Client: The target is the formate hydrogenlyase maturation protein HycH from Gammaproteobacteria: MADQVFFYRLSRKFVDEQFDVPEEAKEVMYYSLAIGHHLGIVDCLSADLVCPLTGYRDWVAKLPEGSEARRKMEGFLTFGEITVYREHCHMLACAFDRLRKAQGVLDEQQLGWTDTFMDQLTALYNDPHMYLMVRSR

The starting antibody Fv, numbered sequentially along each chain, is: VH: EVQLVQSGAEVKKPGESLKISCKGSGYKFTFFDIGWVRQMPGKGLEWMGMIIPSNSETYYSEKFKVQVTISADKSISTAYLQWSSLKASDTAMYYCARQGDNPLEPLGYWGQGTLVTVSS VL: DIVMTQTPLSLSVTPGQPASISCRSSQSLVDSDGYTGLHWYLQKPGQSPQLLIYEASNRYSGVPDRFSGSGSGTDFTLKISRVEAEDVGVYYCMQSLNNIYTFGQGTKVEIK

Consultant: All the structures and binding effects discussed here are predicted by computation, and none is measured.

Client: The first candidate combines heavy Lys28Leu and heavy Pro103Thr. With the starting design as the reference, is the effect on affinity positive, negative or null?

Consultant: Strongly negative, by prediction. In the reference, heavy Lys28 forms a salt bridge with target Asp48, and heavy Pro103, in CDR-H3, nestles against target Ala93, Thr122 and Tyr125. The candidate cannot be placed reliably on the target. Losing either the charge or the rigid proline ring could be responsible.

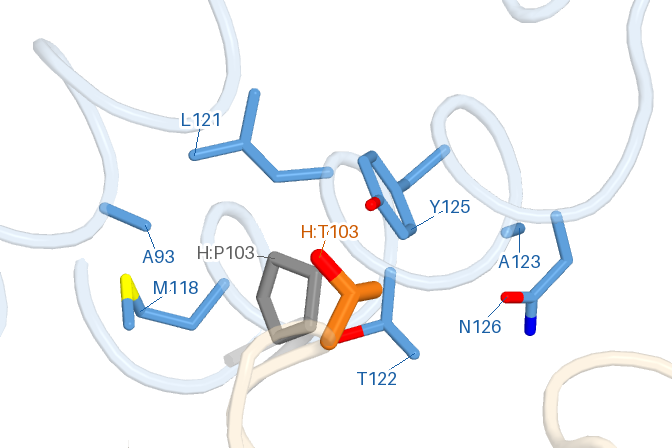
Heavy Pro103Thr is overlaid on the reference pose near target Ala93, Thr122 and Tyr125, with the old side chain gray, the new one orange and target residues blue. Throughout, dashed lines are the polar contacts of just the one model drawn; a bond that most other predictions lack is treated as absent in the text.

Client: In which direction does heavy Ser54Asp push binding?

Consultant: Nowhere; predicted binding stays about level, and the reference stands. Heavy Ser54, in CDR-H2, hydrogen bonds to target Asp127, whereas aspartate sets two negative charges side by side. Contacts elsewhere with target Asn126, Met118 and Asp97 disappear, while heavy Leu104 gains one with target Tyr125. These changes look unfavorable on balance, so they do not explain the even result.

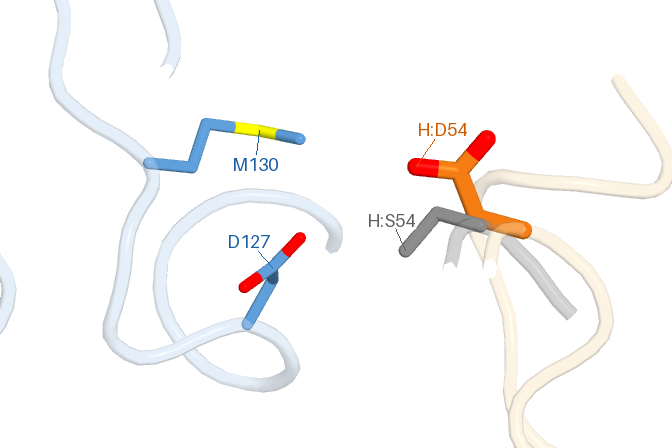
Heavy Ser54Asp is shown with target Asp127 and Met130.

Client: Compared with the reference, does the heavy Phe31Leu version have improved binding?

Consultant: No, predicted binding declines sharply. Heavy Phe31, in CDR-H1, lies against target Arg9, Asp119 and Ala123 and makes a backbone hydrogen bond to target Asn126. With leucine, no dependable bound structure emerges. Leucine is also hydrophobic, so this patch probably needs the broad, flat face of an aromatic ring.

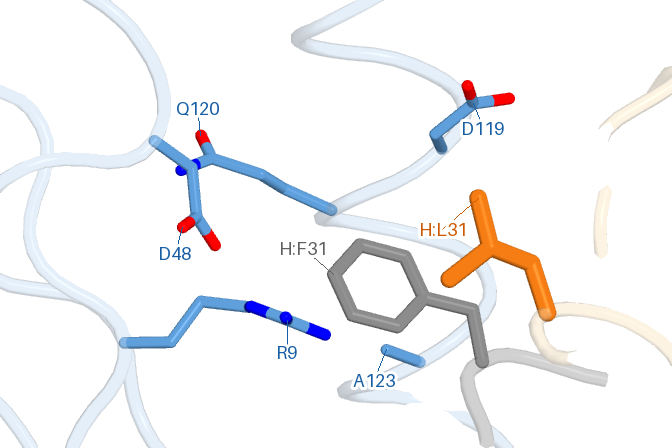
Heavy Phe31Leu is shown with target Arg9, Asp119 and Ala123.

Client: What is the impact of heavy Asp101Gly with heavy Pro103Ser on binding strength?

Consultant: Computed binding strength decreases greatly. Heavy Asp101 only grazes target Arg100, Met118, Asp119 and Thr122, while heavy Pro103 is well seated on the target's helices. The new contacts are too uncertain to describe. Glycine and serine may both loosen CDR-H3, and serine offers less nonpolar surface than proline, but their effects cannot be separated.

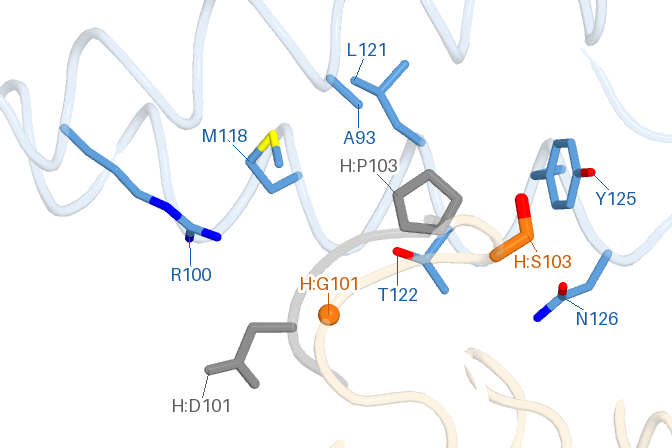
Heavy Asp101Gly and Pro103Ser are overlaid on the reference pose near target Ala93, Arg100, Thr122 and Tyr125.

Client: Is the effect of light Tyr35Phe positive, negative or null?

Consultant: Essentially null in the prediction, so tyrosine stays. Either ring at this CDR-L1 position rests on target His90, which suggests that the hydroxyl adds little.

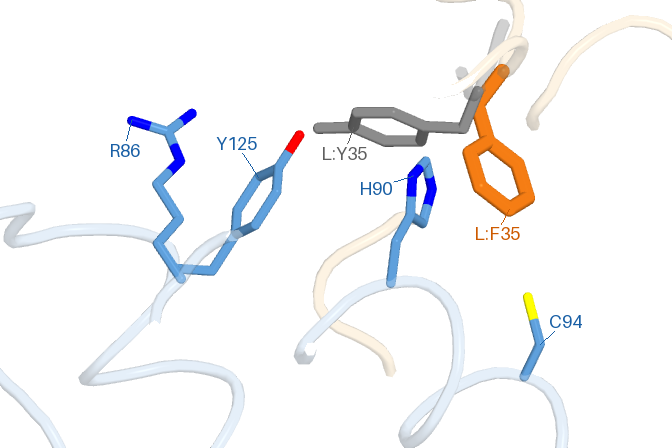
Light Tyr35Phe is shown with target Arg86, His90, Cys94 and Tyr125.

Client: Which way does heavy Phe31Tyr move binding?

Consultant: Modelled binding stays about where it is, and the reference keeps phenylalanine. Tyrosine preserves the old contacts, adds hydrogen bonds to target Arg9 and Asp48, and reaches target Gln120. The ring seems to be what counts; the new bonds may only repay the cost of taking polar groups out of water.

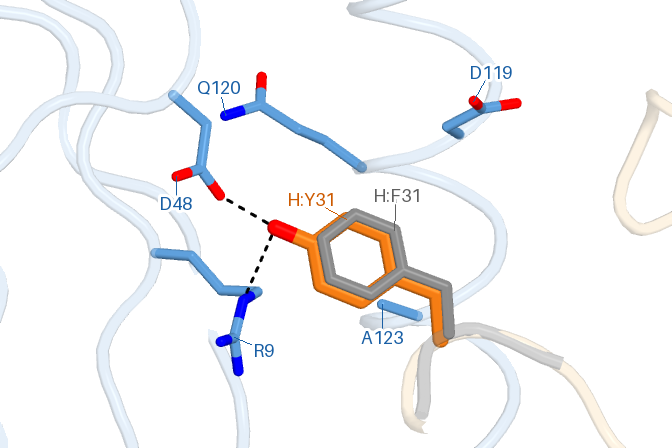
Heavy Phe31Tyr is shown with target Arg9, Asp48, Asp119 and Gln120.

Client: Does heavy Ile52Asp together with light Asp31Ile improve on the reference?

Consultant: No, binding is expected to fall steeply. In the reference, heavy Ile52 leans on target Asn126, and light Asp31 just brushes target Tyr125. The candidate has no trustworthy placement. The new aspartate may sacrifice packing and repel target Asp127, though the light mutation could also contribute.

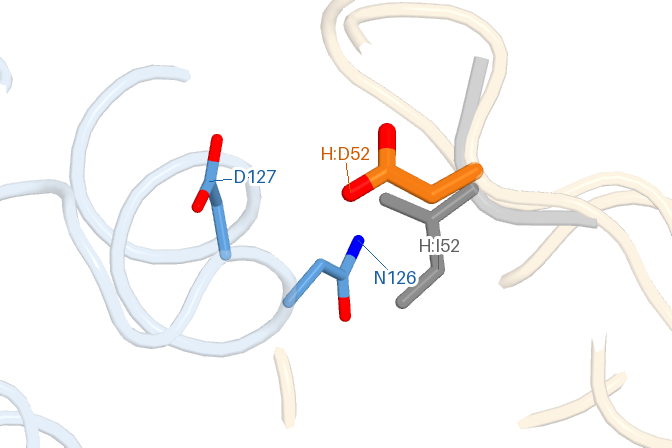
Heavy Ile52Asp is overlaid on the reference pose near target Asn126 and Asp127.

Client: How does heavy Ser54Asn affect binding strength?

Consultant: Predicted strength increases, and this candidate becomes the reference. Asparagine hydrogen bonds to target Asp127 as serine does, while light Asp33 loses its salt bridge with target Arg86. The longer amide might meet its partner at a better angle, but the contacts alone do not account for the gain.

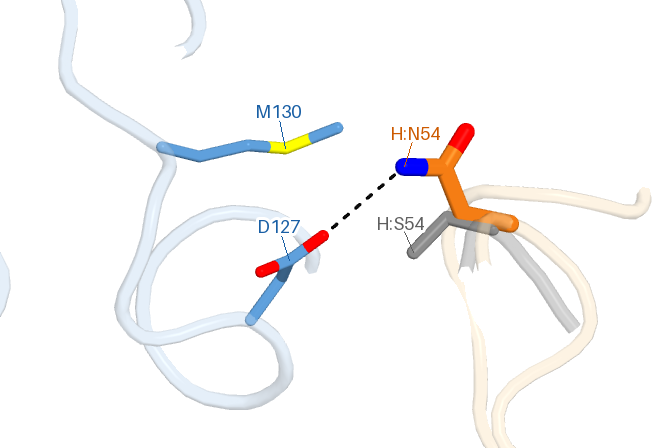
Heavy Ser54Asn is shown with target Asp127 and Met130.

Client: On that reference, is heavy Asp101Arg plus heavy Pro103Ser positive, negative or null for affinity?

Consultant: Negative, by a wide predicted margin. Here the reference has a backbone hydrogen bond between heavy Asp101 and target Arg100, and heavy Pro103 touches target Ala93, Leu121, Thr122 and Tyr125. The candidate's bound arrangement is unresolved. Another poor result without the proline casts suspicion on its loss, although a second mutation accompanies it each time.

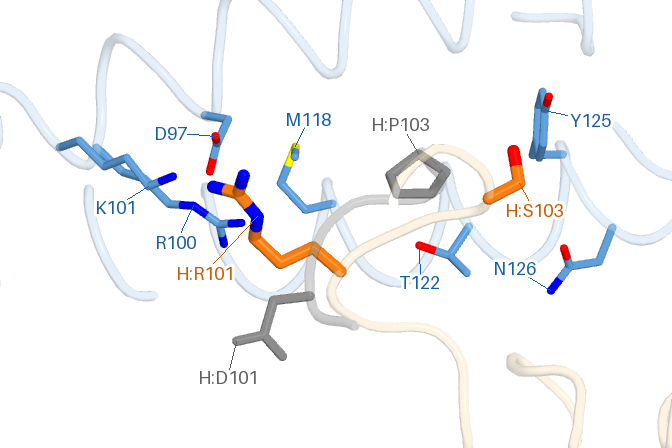
Heavy Asp101Arg and Pro103Ser are overlaid on the reference pose near target Arg100, Thr122 and Tyr125.

Client: In which direction does heavy Asp101Phe alone push binding?

Consultant: Far downward, according to the prediction. Without a credible complex, the fate of the backbone bond to target Arg100 is unknown. A bulky, rigid, nonpolar ring probably fits poorly beside the charged target residues Arg100 and Asp119.

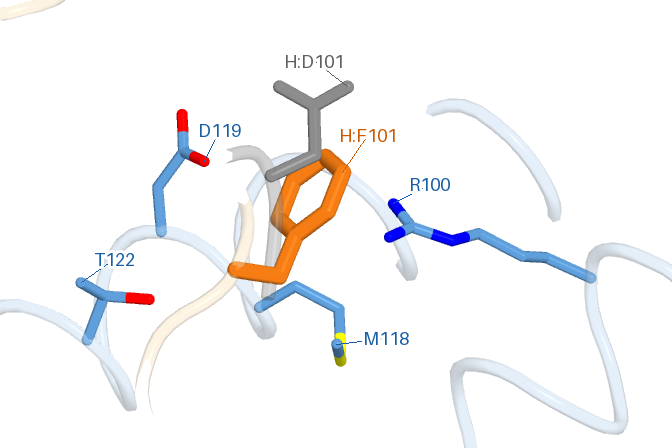
Heavy Asp101Phe is shown with target Arg100, Met118, Asp119 and Thr122.

Client: Does the candidate with heavy Phe32Tyr and heavy Asp101Arg bind better than the reference?

Consultant: Yes, predicted binding improves greatly, and both mutations enter the reference. Heavy Tyr32 keeps the ring's contacts with target Asp119 and Thr122 and adds a hydrogen bond to that aspartate. Heavy Arg101 retains the backbone bond to target Arg100, lies against it despite their like charges, and forms a salt bridge with target Asp115. Light Glu55 also gains contact with target His90, and light Arg59 a backbone hydrogen bond to target Lys101. Neither mutation can take sole credit, but arginine is tolerated here, which points further to heavy Pro103Ser as the trouble in its earlier pairing.

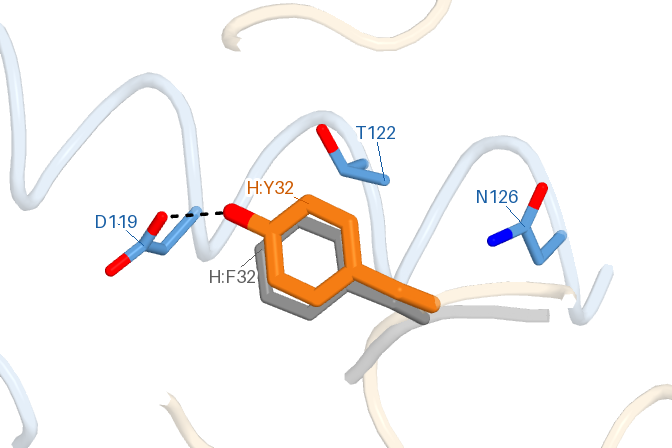
Heavy Phe32Tyr is shown with target Asp119, Thr122 and Asn126.

Client: What do heavy Asp33Leu and heavy Asn102Tyr together do to binding strength?

Consultant: Computed strength decreases, so neither is kept. Heavy Leu33 still touches target Asn126 but lacks aspartate's hydrogen bond. Heavy Tyr102 trades asparagine's contact with target Met118 for target Tyr125 and Thr122, with a backbone bond to the latter. Heavy Pro103 and Leu104 gain contacts with target His90 and Cys94, respectively, but the proline leaves target Thr122, and heavy Arg101 loses its bond and packing with target Arg100. The large tyrosine may be displacing CDR-H3, though its effect is not isolated.

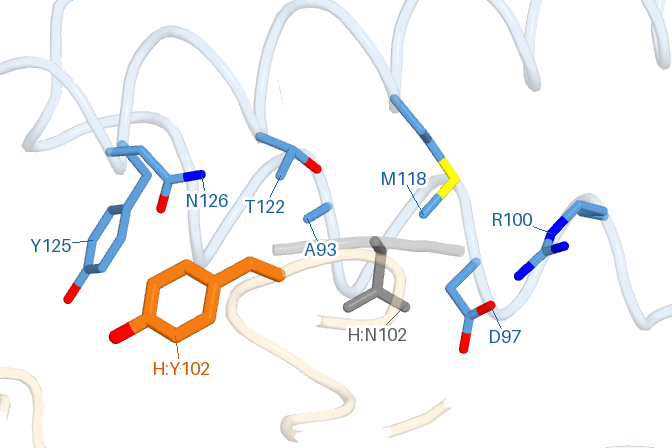
Heavy Asn102Tyr is shown with target Arg100, Met118, Thr122 and Tyr125.

Client: Is the effect of heavy Asp33Ile on affinity positive, negative or null?

Consultant: Positive in the prediction, making this the reference. Isoleucine stays against target Asn126 without the old hydrogen bond, and heavy Arg101 loses its salt bridge to target Asp115. Neither bond appears essential. A plausible reading is that a nonpolar side chain costs less to bury here than a carboxylate. That would also shift suspicion in the previous candidate toward heavy Asn102Tyr, although leucine and isoleucine differ in shape.

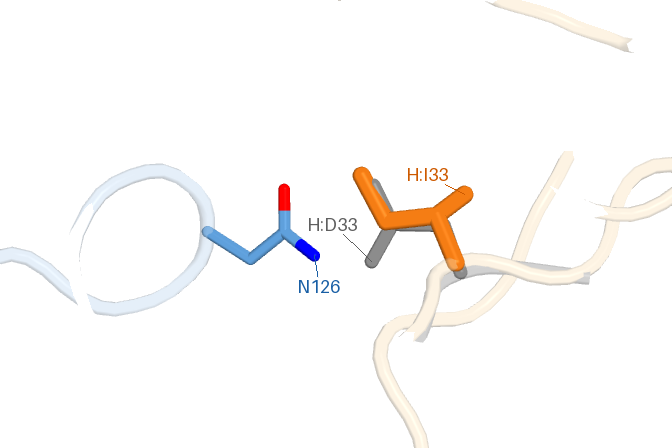
Heavy Asp33Ile is shown with target Asn126.

Client: Which way do heavy Tyr32Phe and heavy Ile33Pro push binding?

Consultant: Downward, as modelled, so the reference holds. Both positions keep their packing, but heavy Phe32 lacks the hydrogen bond to target Asp119. Heavy Phe31 gains contact with target Asp48 and Gln120 yet loses its backbone bond to target Asn126. The bond to target Asp127 passes from heavy Asn54 to heavy Asn55, and light Tyr54 loses its bond to target Asp97. The missing hydroxyl, a proline distorting CDR-H1, or both could explain the decline.

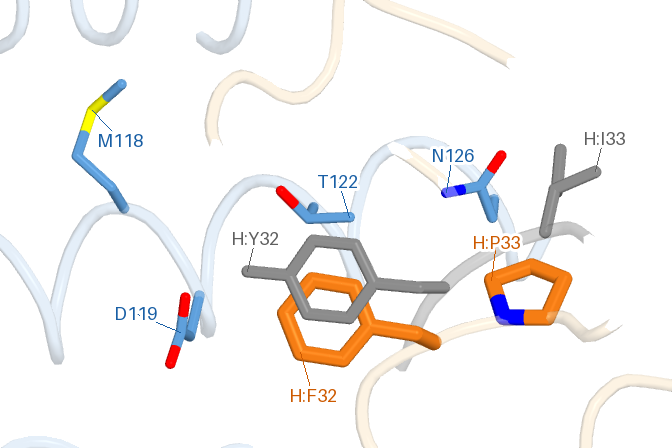
Heavy Tyr32Phe and Ile33Pro are shown with target Asp119, Thr122 and Asn126.

Client: Which design is best overall?

Consultant: The one carrying heavy Phe32Tyr, Asp33Ile, Ser54Asn and Asp101Arg. Its interface is modelled with confidence, and its predicted binding is far better than that of the starting design: VH: EVQLVQSGAEVKKPGESLKISCKGSGYKFTFYIIGWVRQMPGKGLEWMGMIIPNNSETYYSEKFKVQVTISADKSISTAYLQWSSLKASDTAMYYCARQGRNPLEPLGYWGQGTLVTVSS VL: DIVMTQTPLSLSVTPGQPASISCRSSQSLVDSDGYTGLHWYLQKPGQSPQLLIYEASNRYSGVPDRFSGSGSGTDFTLKISRVEAEDVGVYYCMQSLNNIYTFGQGTKVEIK

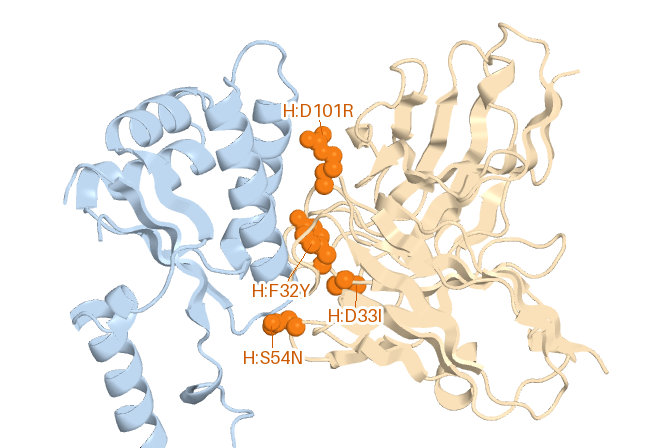
The final complex shows the target in pale blue and the binder in pale orange, with side chains that differ from the start as orange spheres.

Client: What does this target want from a binder?

Consultant: The predictions favor heavy loops fitted closely to a mostly helical surface. In CDR-H1, that means an aromatic ring at heavy 31 against target Arg9, Asp119 and Ala123, and isoleucine at heavy 33 against target Asn126. Tyrosine at heavy 32, bonding to target Asp119, is favored together with arginine at heavy 101. Neutral asparagine at heavy 54 suits target Asp127. Heavy Pro103 appears to anchor CDR-H3 on target Ala93, Thr122 and Tyr125, while either tyrosine or phenylalanine at light 35 covers target His90.

They disfavor leucine at heavy 31 and phenylalanine at heavy 101. On the weaker evidence of paired mutations, they also argue against replacing heavy Pro103, or placing aspartate at heavy 52, tyrosine at heavy 102 or proline at heavy 33. Extra hydrogen bonds alone do not reliably raise predicted affinity; side-chain fit and loop shape seem to matter at least as much.